# A nanobody against a Bradyrhizobium PAS domain protein

Target, a PAS fold-4 domain-containing protein from Bradyrhizobium (possibly just one domain): MTSRFQREFETAVTPLLLVDPRPGLHIVESNHAYAAATMIDPSKVAGEKMFDVFPDNPDDPLADGVANLFASLRTVAQTGQPHAMAIQRYDVRSPNGGFVERYWQPLNSPVLNEAGDLAFILHRVVDVTALHVHRVSES

Starting nanobody: DVQLVESGGGVVQPGGSLRLSCVASGYSFSDLVMGWYRQAPGKEREKVAHILDDDLLDYADSAKGRFTISRDESKNTVYLQMNSLRPEDTAAYYCRALLFPTLTQYWGQGTLVTVSS

This is the structural model for those sequences.
């Protein structure tokens, strides 16, 4: 990664997660905005499998966040093109162990090395829970 | 379109085993995330398991330790091995395919599992 990319990643107000595209989908790094939005300690998740850190909410019998996100990340890895997902319900675990309802608008993008090979996937999300819940209740 | 046909349901006593199969057509497994869901009478449909990759499996808590999802790419078939069955496992079991990149869901017609003493 270039030093400009690293600075932009670290200072972005937008939640960003850097993911290893190889089997396992290990977390490379979370910026502070992502860690705050998902209530994780960014120092403890680097190197962990993404879906071990972010499992589906077991209290939602139709939870589908893991499968949908996996499919999107695999699409980026196969095509080398960004993939903008529709709004996704993907609840997050609070520090107290319960899950909190969340809706996200994700964009997953390839990050290439200097040789032009896929090095990482940049997982960008925006928390749209308040807007989504309000819109559904009014319709 | 993806077409899904489930089989292997039946009536079994508590403690018994069944293996469900789902044959997918229209797409190869390289384009699909396959899974199993179930719906008991009067209950909401619920996730049982997804297979994301042969080494990346996603189980509901109710299935962990008793059920195993697997696939055979040469037959375009996903399986659910269900062991130590209990009366509360009685449900219609549905195969679900998630097609990427559109994230379109496709469902089979279901196969009935009855666990009765």
């Amino acid at each position: 990664m270039t030093s400009r990319f690293q600075r932009e990643f670290e200072t972005a107000v937008t939640p960003l997660l850097l993911v290893d595209p190889r089997p396992g989908l290990h977390i490379v790094e979370s910026n502070h905005a992502y860690a705050a939005a998902t209530m994780i300690d960014p120092s403890k998740v680097a190197g962990e499998k993404m879906f071990d850190v972010f499992p589906d909410n077991p209290d939602d019998p139709l939870a589908d966040g893991v499968a949908n996100l996996f499919a999107s990340l695999r699409t980026v890895a196969q095509t080398g093109q960004p993939h903008a997902m529709a709004i996704q319900r993907y609840d997050v675990r609070s520090p107290n162990g319960g899950f909190v309802e969340r809706y996200w608008q994700p964009l997953n993008s390839p990050v290439l090395n200097e040789a032009g090979d896929l090095a990482f996937i940049l997982h960008r999300v925006v928390d749209v829970t308040a807007l989504h819940v309000h819109r559904v209740s009014e319709s | 379109d993806v077409q899904l046909v489930e089989s292997g349901g039946g009536v079994v006593q508590p403690g018994g085993s069944l293996r469900l199969s789902c044959v997918a057509s229209g797409y190869s497994f390289s384009d699909l995330v396959m899974g199993w869901y179930r719906q008991a009478p009067g209950k909401e449909r619920e996730k049982v398991a997804h297979i994301l990759d042969d080494d990346l499996l996603d189980y509901a808590d109710s299935a962990k330790g008793r059920f195993t999802i697997s696939r055979d790419e040469s037959k375009n078939t996903v399986y659910l091995q269900m062991n130590s069955l209990r009366p509360e496992d009685t449900a219609a079991y549905y195969c679900r395919a998630l097609l990427f990149p559109t994230l379109t869901q496709y469902w089979g017609q279901g196969t009935l599992v009855t666990v009765s003493s």

The site lay along target helical residues from Asp64 to Gln78, bordered by loops and by a strand carrying His83. The binder's Val33, Leu52 and Leu56 rested against target Phe70, while CDR3 covered Ala67 to Gln78. Binder Lys47 and Arg96 formed salt bridges with target Asp56 and Asp64, respectively.

Residues are numbered sequentially along each chain, not by an antibody scheme. All structures and binding outcomes here were computed predictions, not measurements. Each design was compared with the parent sequence, meaning the best one up to that point.

Design 1. Changing aspartate 58 to arginine in CDR2 was predicted to be severely damaging. The aspartate had sat near target Asp56, so a positive charge might have seemed a natural fit. However, the model could not place the variant reliably, leaving the loss unexplained.

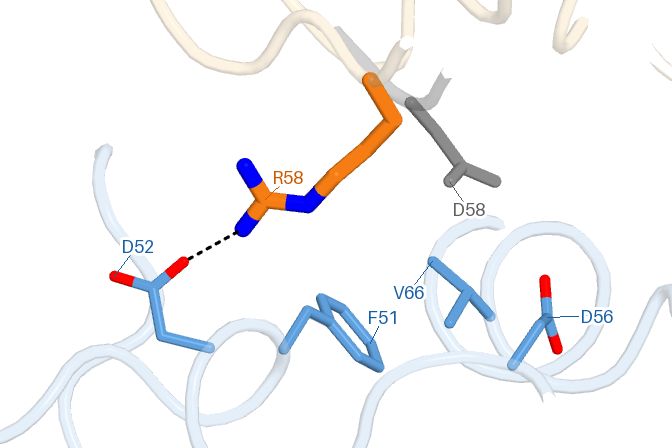
Aspartate 58 to arginine near target Phe51, Asp52, Asp56 and Val66, with the old side chain gray, the new one orange and target residues blue. The close-ups each come from a single predicted structure, whose polar contacts are dashed; the text counts only contacts that most of the models share.

Design 2. Swapping aspartate 58 to glutamine together with proline 101 to isoleucine made the binder less likely to bind, by the model. In CDR3, Pro101 had leaned on target Thr75 and made a backbone hydrogen bond to His83. The variant's placement was uncertain, and neither swap could be blamed alone.

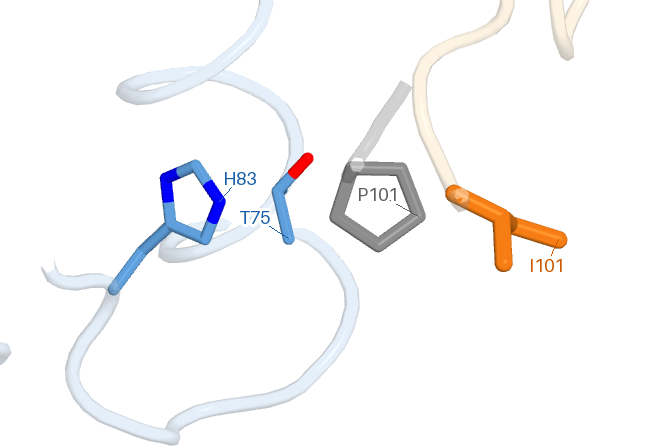
Proline 101 to isoleucine, overlaid on the earlier pose, beside target Thr75 and His83.

Design 3. Serine 30 to phenylalanine, in CDR1, ranked much lower. The serine had only grazed target Arg74 and Gln78. A large ring may not have suited this polar edge, though no dependable pose emerged to confirm that.

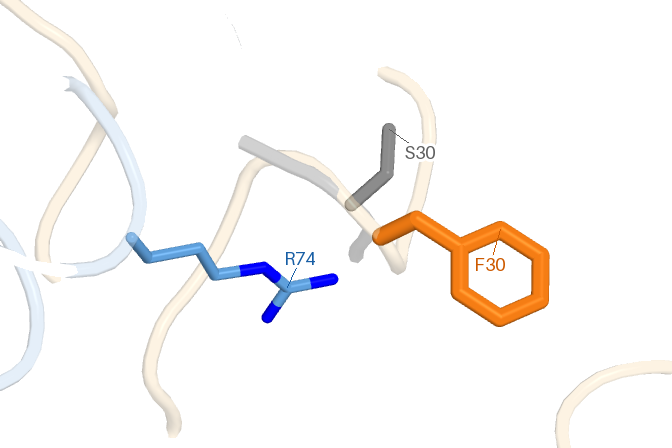
Serine 30 to phenylalanine beside target Arg74.

Design 4. Glutamine 105 to lysine, in CDR3, was predicted to stabilize the complex greatly. Where glutamine had hardly reached target Asp64, lysine formed a salt bridge, probably because it added both length and a complementary charge. Binder Ser30 also gained a backbone hydrogen bond to target Gln78. This became the parent sequence.

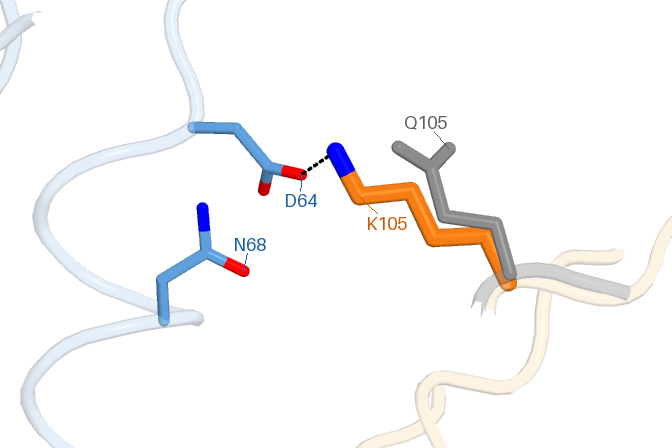
Glutamine 105 to lysine near target Asp64 and Asn68.

Design 5. Leucine 52 to isoleucine, combined with leucine 103 to asparagine, was expected to hurt badly. Leu52 had nestled against target Phe51, Ala67 and Phe70, while Leu103 had brushed Asn68, Ala71 and Met85. Altered branching or lost hydrophobic surface could have mattered, but the variant had no trustworthy pose, and the two effects could not be separated.

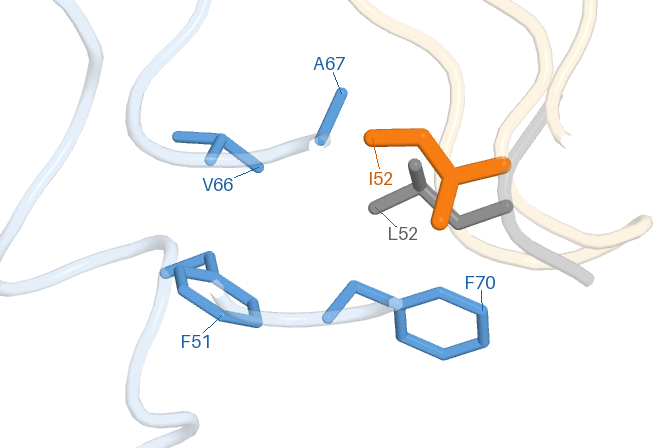
Leucine 52 to isoleucine among target Phe51, Val66, Ala67 and Phe70.

Design 6. With aspartate 53 to arginine in CDR2, the design ranked far lower. The aspartate had made only glancing contact with target Pro23, and the model found no convincing arrangement for the variant. Repulsion from the target's Arg22 or Arg74 was one possible cause.

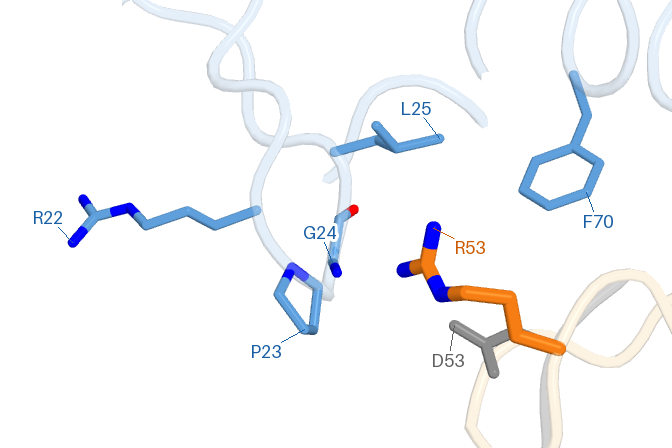
Aspartate 53 to arginine near target Arg22, Pro23, Gly24, Leu25 and Phe70.

Design 7. Phenylalanine 29 to lysine plus leucine 56 to methionine was predicted to be tolerated, with no clear gain. Neither residue at binder position 29 held a steady target contact. The flexible methionine kept leucine's contacts with target Leu25 and Phe70 and also reached Gly24 and Phe51, but binder Ser30 lost its bond to Gln78. The parent sequence stayed unchanged.

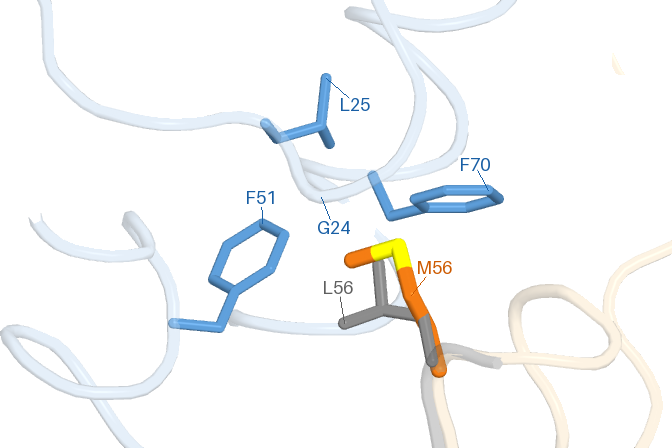
Leucine 56 to methionine among target Gly24, Leu25, Phe51 and Phe70.

Design 8. Leucine 56 to threonine was predicted to destabilize the complex sharply. Threonine gave up the packing against target Leu25 and Phe70 and merely skimmed Gly24, suggesting it was too short and polar for this hydrophobic patch. The backbone bond from binder Ser30 also moved from target Gln78 to Arg74.

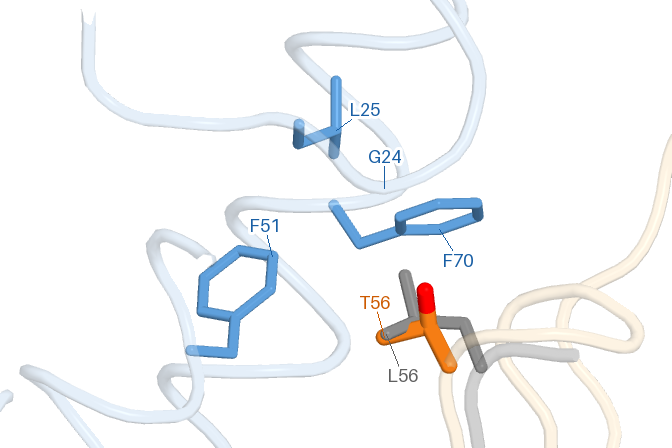
Leucine 56 to threonine facing target Gly24, Leu25, Phe51 and Phe70.

Design 9. Leucine 103 to tyrosine left the nanobody much less likely to bind, by the model. The ring settled against target Asn68 and His83, where leucine's contacts had been light. Yet binder His50 lost contact with target Ala67, Pro101 left Thr75, and Ser30 again switched to Arg74. The extra bulk may have shifted the binder at the expense of existing contacts.

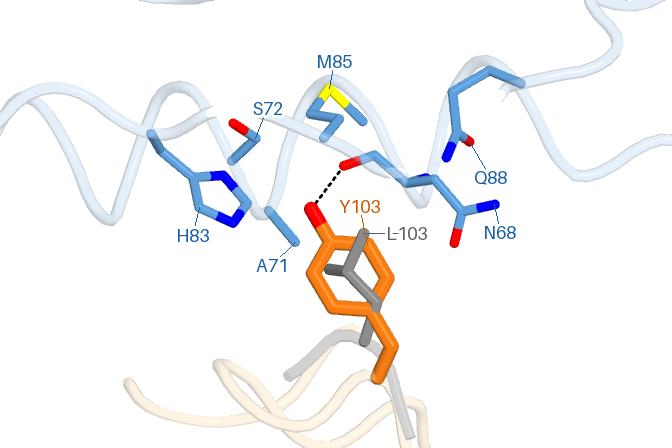
Leucine 103 to tyrosine near target Asn68, Ala71, His83 and Met85.

Design 10. Pairing leucine 56 to methionine with proline 101 to serine was predicted to be advantageous. Methionine again spread across target Gly24, Leu25, Phe51 and Phe70. Serine only grazed target Thr75 and lacked proline's bond to His83, but neighboring Phe100 gained packing on Phe70 and a backbone hydrogen bond to Thr75, while binder His50 left Ala67. Removing proline may have relaxed the loop, although neither swap was tested alone. Both entered the parent sequence.

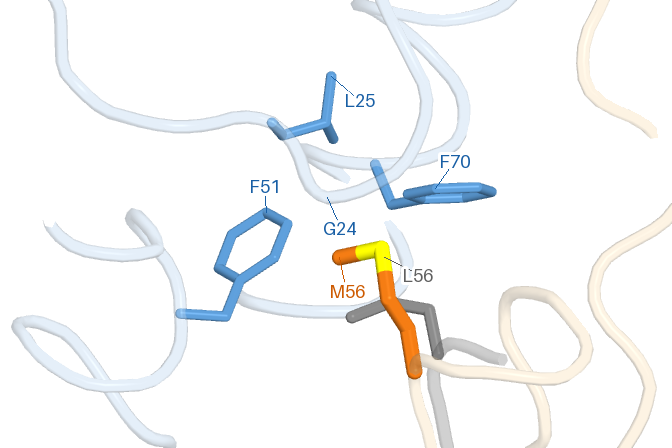
Leucine 56 to methionine against target Gly24, Leu25, Phe51 and Phe70.

Design 11. Leucine 52 to tyrosine with aspartate 55 to glutamate ranked about level. Tyrosine extended the contact from target Phe70 to Val66 and Ala67, glutamate stayed peripheral, and binder Lys105 gained a hydrogen bond to Asn68. Binder Met56, however, withdrew from target Gly24 and Leu25, perhaps cancelling those gains. Neither swap was kept.

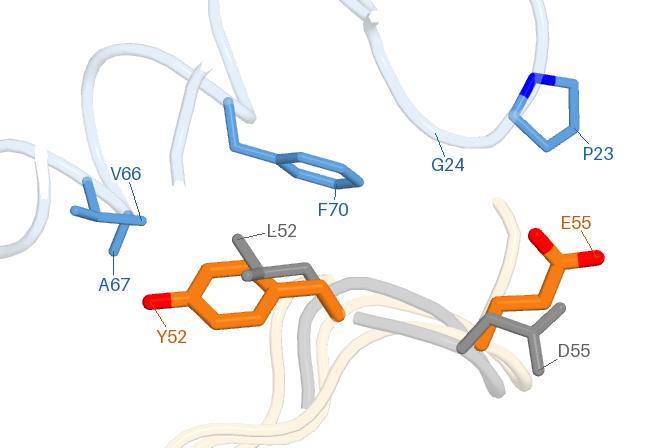
Leucine 52 to tyrosine and aspartate 55 to glutamate near target Pro23, Gly24, Val66, Ala67 and Phe70.

Design 12. Phenylalanine 100 to asparagine was expected to help. Asparagine surrendered the contact with target Phe70 but retained those with Ala71 and Arg74, along with the backbone bond to Thr75. Binder Ser101 gained backbone hydrogen bonds to target Thr75 and His83, suggesting that the smaller, polar neighbor let the loop seat better. The swap was carried forward.

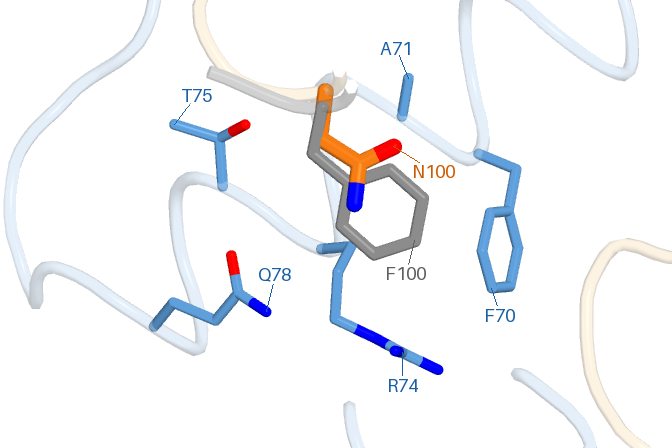
Phenylalanine 100 to asparagine near target Phe70, Ala71, Arg74, Thr75 and Gln78.

Design 13. The model rated valine 33 to methionine, in CDR1, as highly damaging. Methionine added target Ala67 and Ala71 to valine's contact with Phe70. At the same time, binder Leu52 lost Ala67, Leu98 lost Ala71 and Asn100 lost Arg74, so the longer side chain probably crowded its neighbors off the helix.

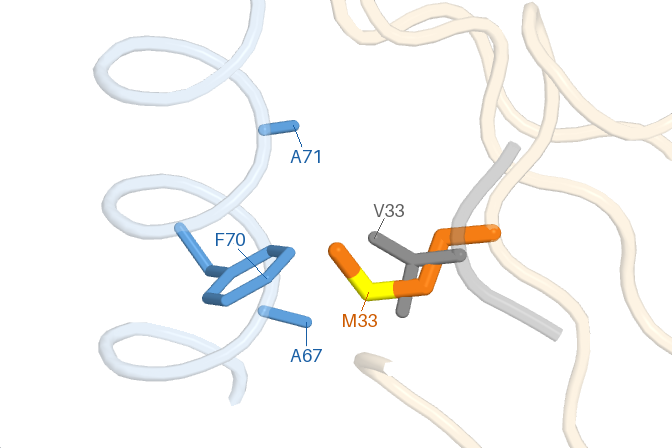
Valine 33 to methionine against target Ala67, Phe70 and Ala71.

Design 14. Aspartate 58 to glycine together with leucine 98 to asparagine ranked far lower. Glycine removed the like-charge pairing with target Asp56, while asparagine traded packing on Ala67 and Ala71 for a hydrogen bond to Asn68. Binder Lys47 and Val33 found new contacts, but Ser101 lost its backbone bonds and Leu103 left Ala71. Poorer hydrophobic cover of the helix was a plausible cause, though the glycine could also have contributed.

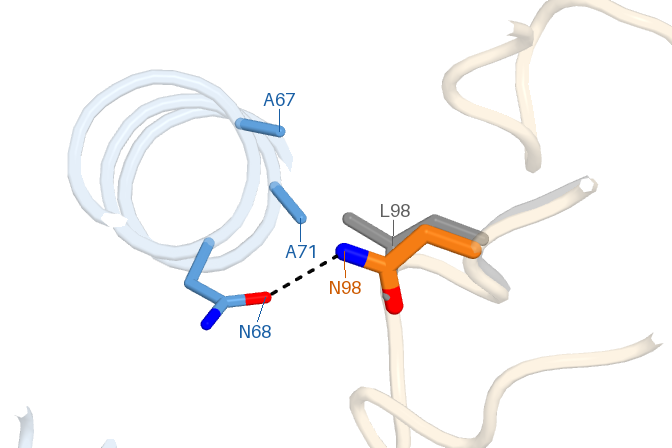
Leucine 98 to asparagine near target Ala67, Asn68 and Ala71.

Design 15. Serine 101 to glutamine made little predicted difference. Glutamine kept the backbone bond to target His83 and lay against Thr75 instead of bonding to it. Binder Leu103 moved from target Ala71 to Met85, and Asn100 lost Arg74. Serine was retained.

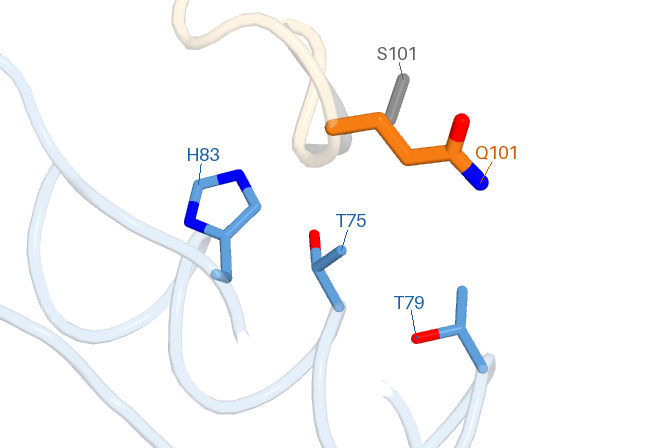
Serine 101 to glutamine near target Thr75, Thr79 and His83.

Design 16. Serine 101 to threonine was predicted to be tolerated, without improving on the parent sequence. The backbone bond to target His83 survived, while the one to Thr75 disappeared and binder Leu103 left Ala71. A bond made through the backbone may explain why several polar side chains served similarly here.

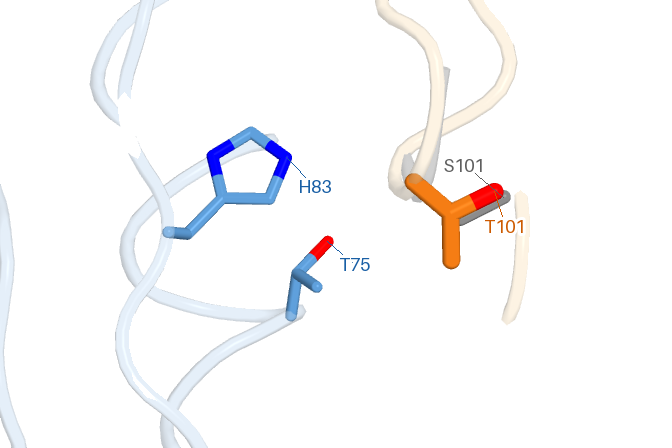
Serine 101 to threonine beside target Thr75 and His83.

Design 12 was the best overall, ranking far above the start with a confidently modelled interface. It carried leucine 56 to methionine, phenylalanine 100 to asparagine, proline 101 to serine and glutamine 105 to lysine.

Final sequence: DVQLVESGGGVVQPGGSLRLSCVASGYSFSDLVMGWYRQAPGKEREKVAHILDDDMLDYADSAKGRFTISRDESKNTVYLQMNSLRPEDTAAYYCRALLNSTLTKYWGQGTLVTVSS

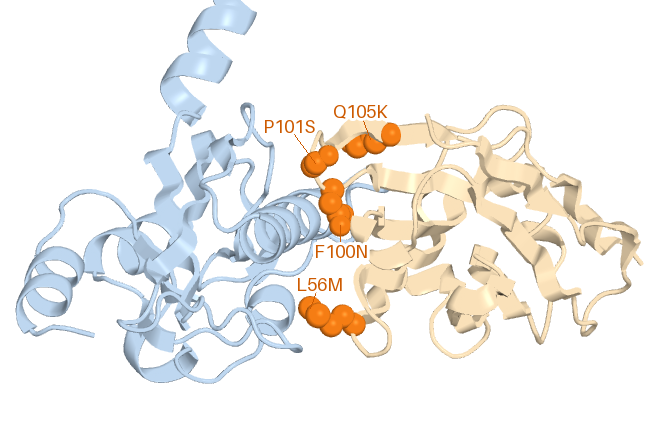
The final complex, with the target pale blue, the binder pale orange and the changed side chains as orange spheres.

The predictions favored a binder that covered the target's hydrophobic patch and paired with the charges around it. Binder Val33, Leu52 and a long nonpolar residue at 56 covered target Phe70 and its surroundings, while Leu98 and Leu103 met the helix around Ala71. Positive side chains at binder positions 96 and 105 engaged target Asp64, and Lys47 engaged Asp56. In the final model, binder Asp53 paired with target Arg74. Asparagine at 100, followed by serine, threonine or glutamine, suited backbone bonding near target Thr75 and His83.

The predictions disfavored extra bulk at binder positions 30, 33 and 103, a short polar residue at 56, and arginine at 53 or 58. Every design that replaced binder Asp58 ranked lower despite its like-charged neighbor, although only the arginine was tested alone. Added contacts tended to be favored only when the surrounding interface held together.